Nanobody Substitutions at the Surface of a Ribonuclease P Protein

The target is the protein component of ribonuclease P from a Clostridiales bacterium, a protein that assists an RNA enzyme in maturing transfer RNA. The binder is a nanobody, a single antibody domain that grips mainly through three loops, CDR1, CDR2 and CDR3. The structures and the effects on binding described here were all computed; none was measured in an experiment. Residues are numbered sequentially along each chain as shown.

Target sequence: MLKTTQTLRWNYEFSRVYKRGKFATGRYLSVHCFKRSPSLKHNQTRIPIDIVRVGFTNGHGRRTAVARNRAKRLLRAAFSVYEPSVKKGYDIVFLMKATVDLPTYQEVEKELGRHLSKLDLLIDGE

Starting nanobody: QVQLQESGGGSVQAGGSLRLSCVASGSTSGITRMDWYRQAPGKQRELVAGIIGLYFTKYGDFVKGRFTISRDNAKNTVYLQMDSLKPEDTAVYYCAAAGYSSRRGRKNYWGHGTQVTVSS

Predicted starting complex, target first:
Amino acid sequence: MLKTTQTLRWNYEFSRVYKRGKFATGRYLSVHCFKRSPSLKHNQTRIPIDIVRVGFTNGHGRRTAVARNRAKRLLRAAFSVYEPSVKKGYDIVFLMKATVDLPTYQEVEKELGRHLSKLDLLIDGE
Amino acid sequence: QVQLQESGGGSVQAGGSLRLSCVASGSTSGITRMDWYRQAPGKQRELVAGIIGLYFTKYGDFVKGRFTISRDNAKNTVYLQMDSLKPEDTAVYYCAAAGYSSRRGRKNYWGHGTQVTVSS
């Protein structure tokens, strides 16, 4: 991960993204995002506005640790090609749906990009 | 350091086609995004098409299905296939790339541009 990317650690941070953020969803995965205020803190420490924080998760029903870890690896691999173009100042959760079969890397990369674009999370060249 | 070289520009009549190429050279391993921009005289530069990775593409609204971006990572080359060209497409077309390394952060690179001229 880049110096400007951190991972989400705490359950309440994931809950905040789900409850207060926006989302885009499709056949294989969803993306949830929450725009942080400059005053946001964790344990009285200000969270920098010039970073993006990310979490990779599974939907309910993916039963084995092997399958759950494979889903997270697909999400991380796809995210890595978008990471330099992702806007800072957001908390973002990527969720692989617990459908019957995991999608291919190509399907994940394409759908993840569509969601990031729909949520206006990609730096455009203007 | 990355250098971008465009080719494939030229003159064509309305309704014709051109294929632009952009070859990246140098330290290209950190480049995940490549774009085509255009700028007509007296107008602001605008995004024509972008590709991130191999599979996510985005197009400017004016493209309306007429152009296709693609990428060949083995050749470090991005292509813009332009079909059904209109006089309004006349502009200098620029290749741009964005890369990232843990050492240098995000870095943007620009080509010198290639002229596309579409006559009625």
């Amino acid at each position: 991960m880049l110096k400007t990317t951190q991972t989400l650690r705490w359950n309440y941070e994931f809950s905040r993204v789900y409850k207060r953020g926006k989302f885009a969803t499709g056949r294989y995965l969803s993306v949830h995002c929450f725009k942080r205020s400059p005053s946001l803190k964790h344990n009285q420490t200000r969270i920098p506005i010039d970073i993006v924080r990310v979490g990779f998760t599974n939907g309910h029903g993916r039963r084995t640790a092997v399958a759950r870890n494979r889903a997270k690896r697909l999400l991380r691999a796809a995210f890595s090609v978008y990471e330099p173009s992702v806007k800072k100042g957001y908390d973002i959760v990527f969720l692989m749906k617990a459908t019957v079969d995991l999608p291919t890397y190509q399907e994940v990369e394409k759908e993840l990009g569509r969601h990031l674009s729909k949520l206006d999370l990609l730096i455009d060249g203007e | 350091q990355v250098q971008l070289q465009e080719s494939g520009g030229g003159s064509v009549q309305a309704g014709g086609s051109l294929r632009l190429s952009c070859v990246a050279s140098g330290s290209t391993s950190g480049i995940t995004r490549m774009d085509w921009y255009r700028q007509a005289p007296g107008k602001q530069r605008e995004l024509v098409a972008g590709i991130i990775g191999l599979y996510f593409t985005k197009y400017g609204d004016f493209v309306k299905g007429r152009f296709t971006i693609s990428r060949d990572n083995a050749k470090n080359t991005v292509y813009l296939q332009m079909d059904s060209l209109k006089p309004e497409d006349t502009a200098v077309y620029y290749c741009a790339a964005a890369g990232y390394s843990s050492r240098r952060g995000r870095k943007n690179y620009w080509g010198h541009g290639t002229q596309v001229t579409v006559s009625s």

In the starting model, the nanobody sat against two helical stretches of the target, S80 to S85 and Q106 to S117, and against the two ends of the target chain, M1 to L2 and L122 to E126. CDR2 supplied much of the contact. Binder I52 and F56 rested on target Y82 and L122, with F56 also reaching G113, R114 and S117. Binder Y55 lay along Y105, Q106, E109 and K110, while K58 formed a salt bridge with D124. The backbones of L54 and Y55 hydrogen-bonded to E109. From CDR1, the side chains of T32 and R33 hydrogen-bonded to the backbones of V81 and I123, and framework Y37 did the same at G125. In CDR3, Y100 packed against L2 and P84, and the R106 side chain hydrogen-bonded to the backbone of P84.

The first mutant carried I31L+F56Y+R104Y. It was predicted to bind better than the starting design and became the incumbent. Y56 kept its contacts with target Y82, S117 and L122 but gave up G113 and R114. Neither residue 31 nor residue 104 had a steady target contact before or after. Elsewhere, Y37 lost its contacts with G125, and Y55 lost its backbone hydrogen bond to E109. These contacts do not explain the gain, and the three substitutions cannot be separated.

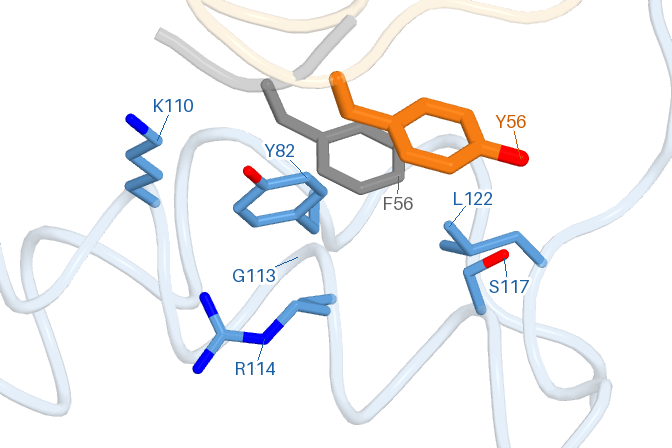
F56Y, with the old side chain gray, the new one orange, and target residues including Y82, S117 and L122 in blue. Each close-up shows one of several predicted models, with close polar atoms joined by dashes; the text counts only contacts that most of the models share.

The next mutant combined Y55R+Y100N+G105V. It was predicted to bind far worse, so the incumbent stayed. Y55 had covered target Q106, E109 and K110; R55 only grazed E109. N100 kept L2 but lost P84, while V105 gained K3. New contacts from R33 to S85, L54 to E109 and Y104 to L2 did not rescue the prediction. The loss of the aromatic side chain at 55 may have contributed.

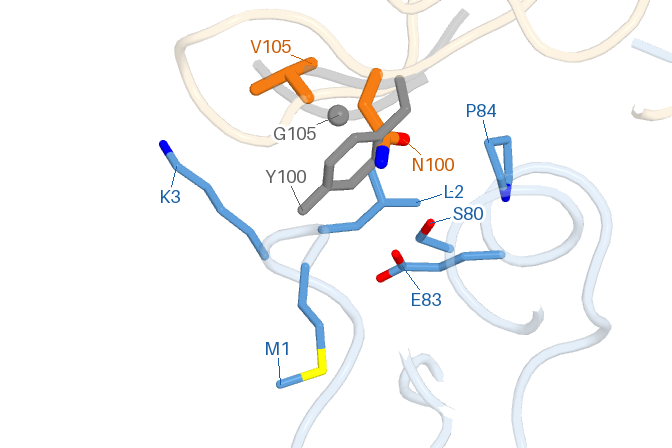
Y100N and G105V near target residues L2, K3, E83 and P84.

G53A+Y55I+G99Y followed, and this mutant was expected to have greatly reduced affinity. The incumbent was retained. Before the change, G53 lightly touched target V81 and E109, Y55 packed on Q106, E109 and K110, and G99 had no steady contact. The model offered no reliable placement for the mutant, so its new contacts cannot be read. Isoleucine is greasy but lacks tyrosine's ring and hydroxyl, which may have mattered beside such polar neighbors.

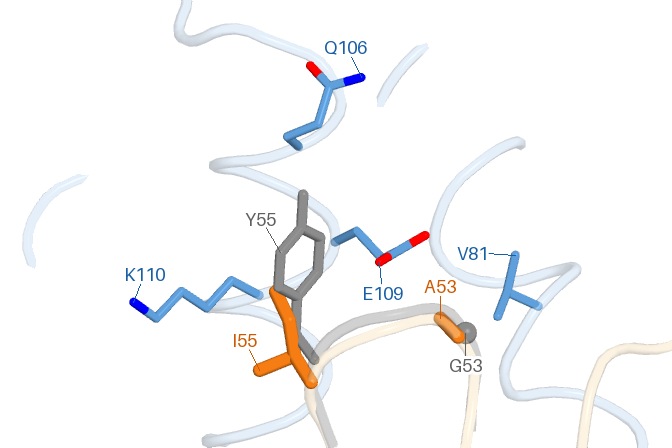
G53A and Y55I near target residues V81, Q106, E109 and K110.

In the Y55G+Y56R+G105L mutant, the complex was predicted to be destabilized, though less severely than in the previous two, and the incumbent stood. G55 had no side chain to lay on Q106, E109 and K110; its backbone instead hydrogen-bonded to Y82 and to the backbone of R114. R56 kept L122, lost Y82 and S117, and formed a salt bridge with D124. L105 packed on P84, R33 hydrogen-bonded to S85, and L54 reached Q106 and E109, while I52 lost V81. The new charge pair and added contacts apparently did not repay the lost aromatic surface.

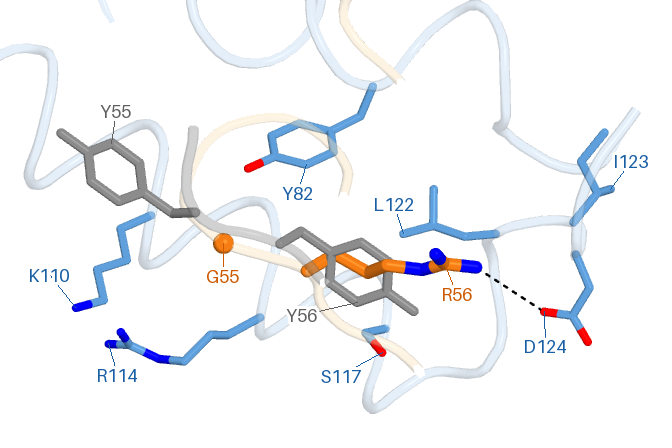
Y55G and Y56R near target residues Y82, K110, R114, L122 and D124.

I52V+Y55D+K58S was predicted to bind far worse than the incumbent, which was kept. The residues replaced had made firm contacts: I52 with target V81, Y82 and L122, Y55 with Q106, E109 and K110, and K58 with D124 through a salt bridge. No trustworthy pose emerged for the mutant. Charge offers a plausible reason, since D55 would bring a negative group toward E109 and S58 cannot pair with D124.

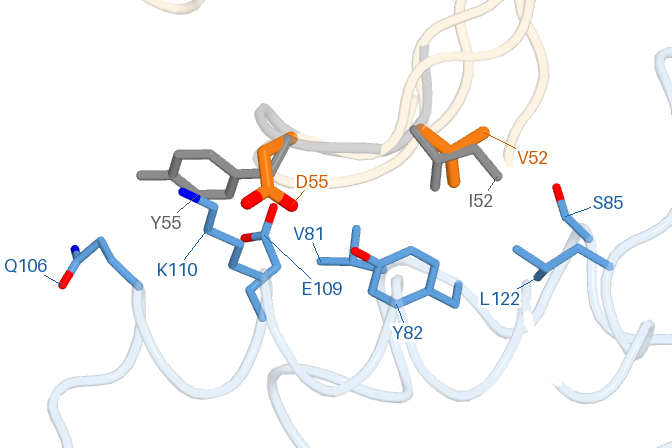
I52V and Y55D, laid onto the earlier design's pose, near target residues V81, Y82, E109, K110 and L122.

The mutant with Y55E+G99N+G105D was also expected to lose a great deal of affinity, leaving the incumbent in place. E55 still packed on K110, its opposite in charge, but no longer on Q106 or E109. N99, like G99, made no steady contact, and D105 only brushed L2 and T4. L54 gained packing on Q106 and E109. A negative side chain at 55 may gain from K110 yet be repelled by E109.

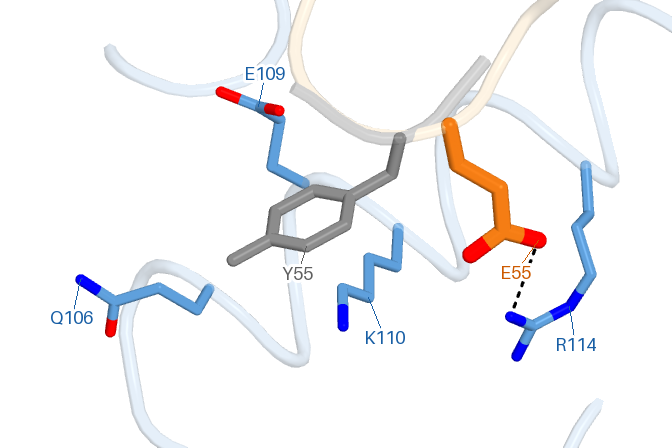
Y55E near target residues Q106, E109, K110 and R114.

I52L+Y56L placed leucine at two CDR2 positions. This mutant was predicted to bind worse, and the incumbent remained. L52 held target Y82 and L122 but lost V81. L56 held Y82 and S117 and gained G113, but lost L122. The side-chain hydrogen bonds from T32 to the V81 backbone and from Y37 to the E126 backbone also disappeared. Leucine has no aromatic ring, which may be part of why it served less well at 56, although the share of each substitution is unknown.

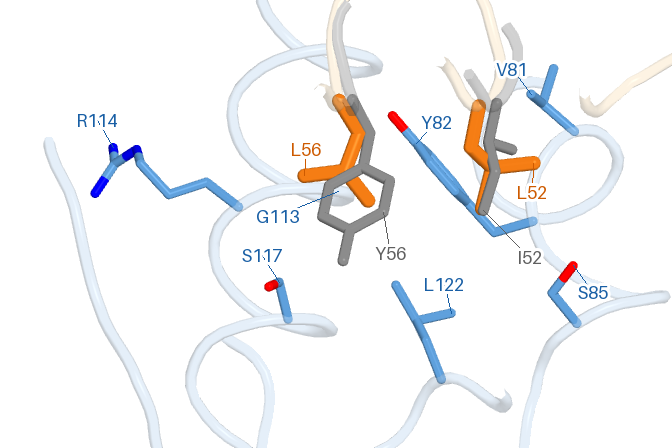
I52L and Y56L near target residues V81, Y82, G113, S117 and L122.

Y100G+S101P changed two neighbors in CDR3. The mutant was predicted to bind about as well as the incumbent, which was not replaced. G100 lost Y100's packing on target L2 and P84, while P101 gained only a glancing contact with L2. In this background, then, either the contacts of Y100 were dispensable or the proline offset their loss; the pair cannot distinguish these possibilities.

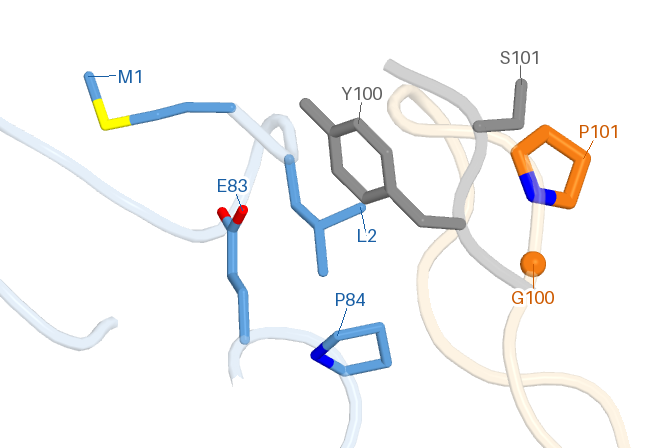
Y100G and S101P near target residues L2, E83 and P84.

The R33H+Y100V+R106L mutant was predicted to bind worse, and the incumbent held. R33 had hydrogen-bonded through its side chain to the I123 backbone; H33 turned to P84 and S85, with a hydrogen bond to S85. V100 merely grazed L2, S80 and P84. L106 lost the light contacts that R106 had made with P84, S85, I123, G125 and E126, and Y37 lost its hydrogen bond to the E126 backbone. Removing positive charge near E126 may have contributed.

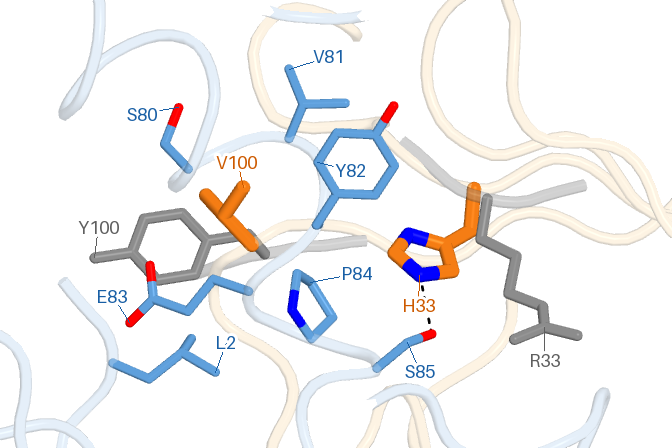
R33H and Y100V near target residues L2, S80, P84 and S85.

T32D+Y55W+G99L came next, and this mutant was predicted to destabilize the complex strongly. The incumbent stayed. D32 still packed on target V81 but lost the hydrogen bond to its backbone. W55 kept K110 and lost Q106 and E109; L99 made no steady contact, as G99 had not. Tryptophan is aromatic but larger than tyrosine and has no hydroxyl, so an aromatic ring by itself may not be enough at 55.

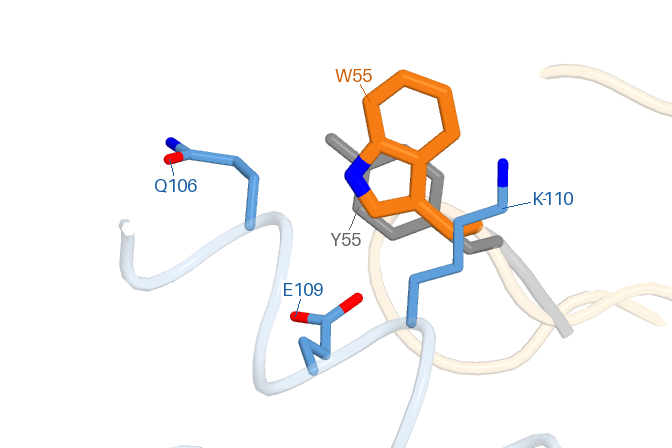
Y55W near target residues Q106, E109 and K110.

With R33Y+Y100W+S101M, affinity was expected to fall sharply, and the incumbent was kept. R33 had been bonded to the I123 backbone and Y100 packed on L2 and P84, whereas S101 had no steady contact. No dependable pose was found for the mutant, so the cause cannot be traced through contacts. One possibility is the loss of positive charge at 33, near the acidic end of the target.

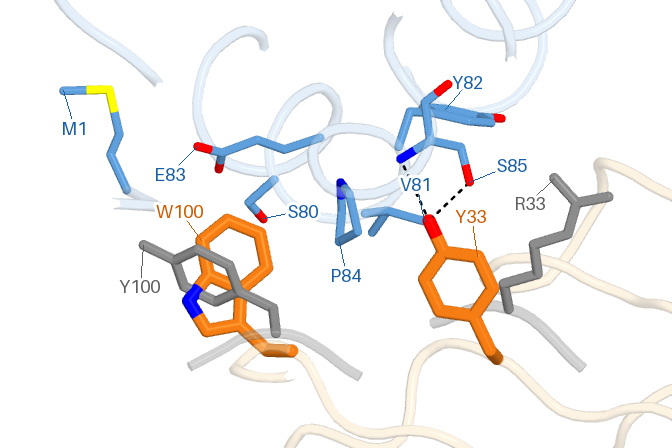
R33Y and Y100W near target residues M1, S80, V81, E83 and P84.

The D35Y+I52T+Y55R mutant was predicted to bind far worse, so the incumbent again stood. D35 had only skimmed target G125 and E126, but I52 had packed on V81, Y82 and L122, and Y55 on Q106, E109 and K110. The mutant could not be placed with confidence. Threonine is smaller and more polar than isoleucine, which may suit the greasy surface around L122 less well.

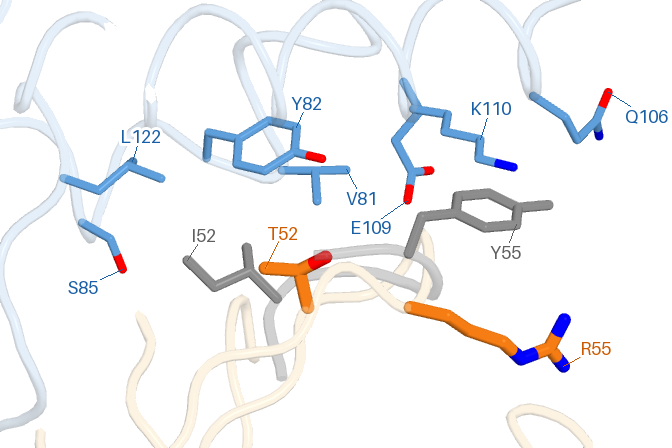
I52T and Y55R, laid onto the earlier design's pose, near target residues V81, Y82, E109, K110 and L122.

S101D+R103Y+N108Q left predicted binding essentially unchanged, and the incumbent was not replaced. D101, like S101, lacked a steady contact. Y103 lost a faint touch on target K3, and Q108 kept N108's faint touch on E126. With so little contact at stake, the lack of a clear effect is unsurprising.

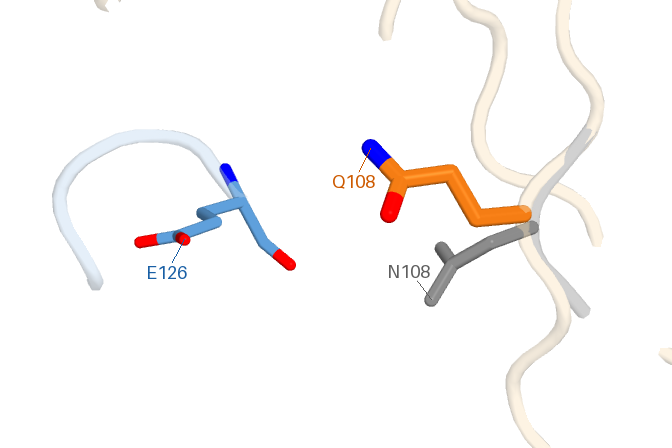
N108Q near target residue E126.

R33K+R103P+K107L was the next combination. This mutant was predicted to bind better and became the new incumbent. K33 kept a positive charge, and its side chain hydrogen-bonded to the backbone of G125 instead of I123. P103 lost the faint touch on K3, while L107 packed on E126. Y100, itself unchanged, gained packing on S80 and E83 and a hydrogen bond to E83; T32 lost its bond to the V81 backbone. The fuller engagement of Y100 fits the gain, but no single substitution can be credited.

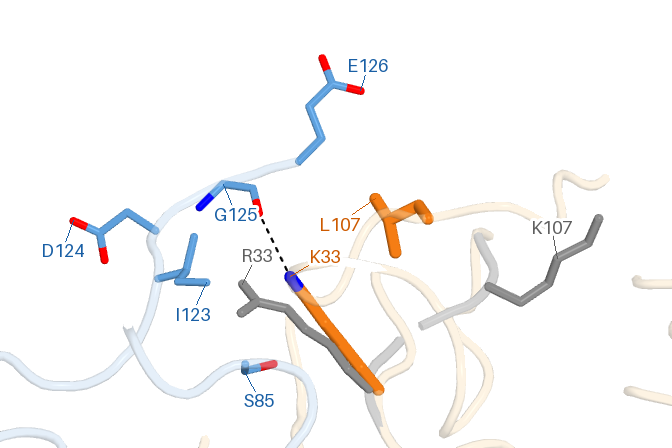
R33K and K107L near target residues S85, I123, D124, G125 and E126.

Y55P+S101T was then made on this new background. The mutant was predicted to bind far worse, and the incumbent stayed. Y55 had packed on target Q106, E109 and K110, and S101 had barely reached L2. No reliable pose was obtained. Proline has neither the ring nor the hydroxyl of tyrosine, a likely part of the loss.

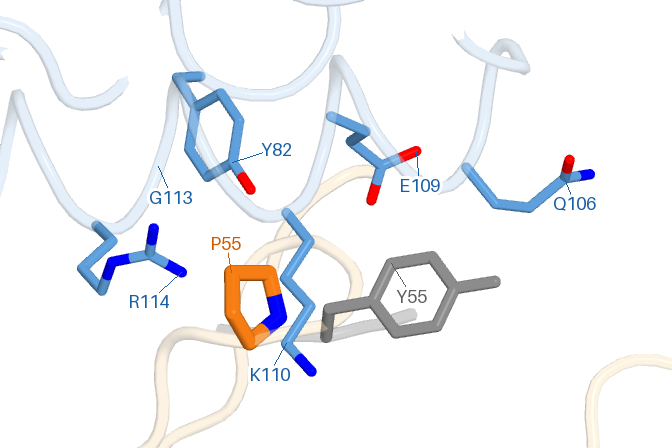
Y55P near target residues Y82, Q106, E109, K110 and R114.

The mutant carrying G99S+N108Q was predicted to bind better and took over as the incumbent. S99 made the same faint contact with target P84 that G99 had made, and residue 108 had no steady contact either way. The contacts leave this improvement unexplained.

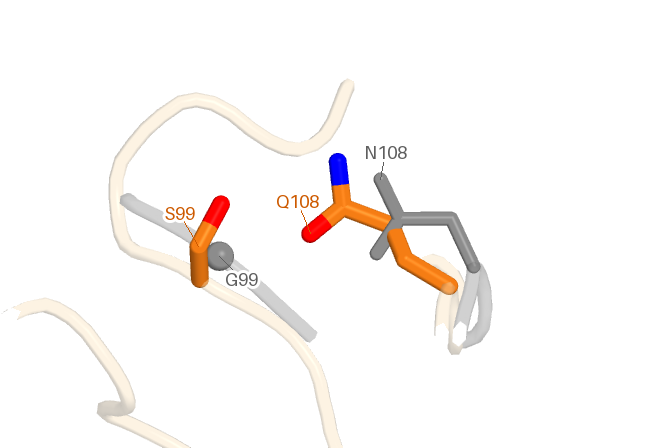
G99S and N108Q, with no target residue close enough to be drawn.

L54G+S99D gave a mutant predicted to bind about as well as the incumbent, which was kept. G54 preserved the backbone hydrogen bond to target E109, and D99 still lightly touched P84, though I52 lost V81. Because the bond at 54 comes from the backbone, it does not depend on the leucine side chain, which may be why removing that side chain made no clear difference.

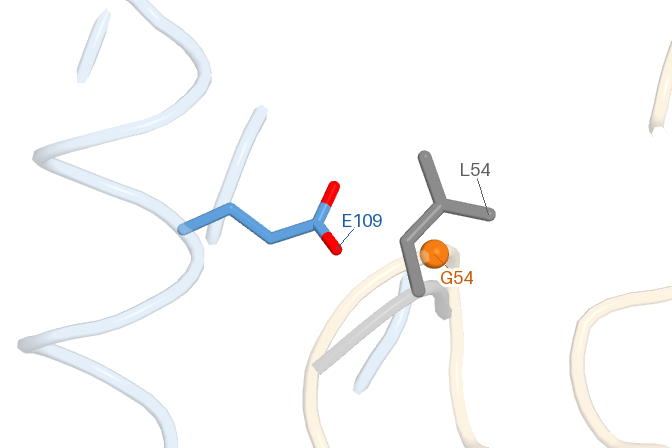
L54G near target residue E109.

Y55Q+G105Y produced a mutant predicted to bind far worse, and the incumbent was retained. Q55 kept K110 and gained a backbone hydrogen bond to E109, but lost its packing on Q106 and E109. G105 had shared a backbone-to-backbone hydrogen bond with P84; Y105 packed on P84 and bonded through its side chain to the V81 backbone. Y104 took up a backbone bond with P84 and packed on S85, and Y56 gained G113. Against this, K33 lost its bond to the G125 backbone, and Y100 lost S80 and its bond to the L2 backbone. Glutamine is polar but not aromatic, which may account for part of the drop.

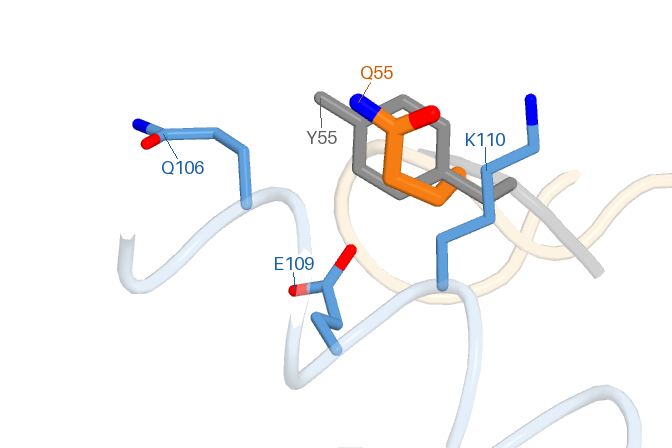
Y55Q near target residues Q106, E109 and K110.

The best design overall was therefore the G99S+N108Q mutant, which also carried I31L, R33K, F56Y, R103P, R104Y and K107L from the earlier steps. It was predicted to bind far better than the starting nanobody, and its modelled interface was confident.

Final nanobody: QVQLQESGGGSVQAGGSLRLSCVASGSTSGLTKMDWYRQAPGKQRELVAGIIGLYYTKYGDFVKGRFTISRDNAKNTVYLQMDSLKPEDTAVYYCAAASYSSPYGRLQYWGHGTQVTVSS

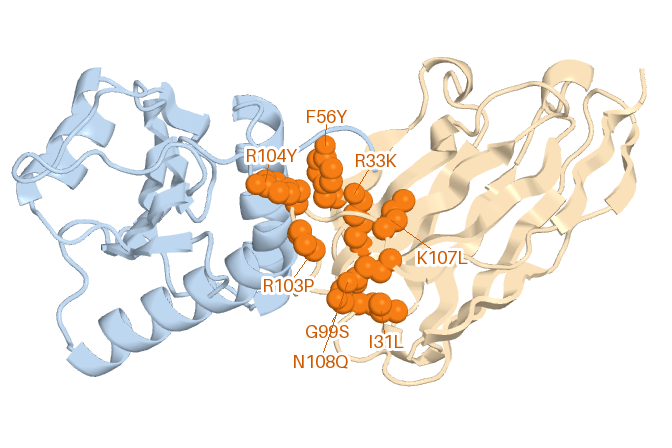
The whole final complex, with the target pale blue, the binder pale orange, and the side chains that differ from the start as orange spheres.

What this target wants from a binder, as far as the predictions go, is first of all a tyrosine at position 55, lying on target Q106, E109 and K110. Arginine, isoleucine, glycine, aspartate, glutamate, tryptophan, proline and glutamine were all predicted to be worse there, though always alongside other substitutions. Position 52 favors isoleucine against V81 and Y82; valine, leucine and threonine appeared only in weaker predicted mutants, again in company. At 56, an aromatic side chain suits Y82, S117 and L122. Tyrosine arrived there with a predicted gain, while arginine and leucine came with losses. Lysine at 58 matches the negative charge of D124.

In CDR1, the predictions favor a positive side chain at 33 that can reach the backbone near the target's C-terminal end; histidine and tyrosine accompanied losses. In CDR3, Y100 meets L2, S80, E83 and P84 in the final model, but its value is less certain, since glycine was tolerated there in an earlier background. Leucine at 107 packs on E126 and arrived with a predicted gain. Glycine at 105 bonds to P84 through its backbone, and every replacement tried there accompanied a loss, but always with Y55 changed too. At 54 the backbone seems to matter more than the side chain. Positions 101, 103 and 108 make little contact and seem more forgiving, although methionine and threonine at 101 appeared only in much weaker predicted mutants that had other changes.

The main things to avoid, on these predictions, are giving up Y55, placing negative charge beside E109, and assuming that a new salt bridge or a bulkier greasy side chain will make up for a lost aromatic contact.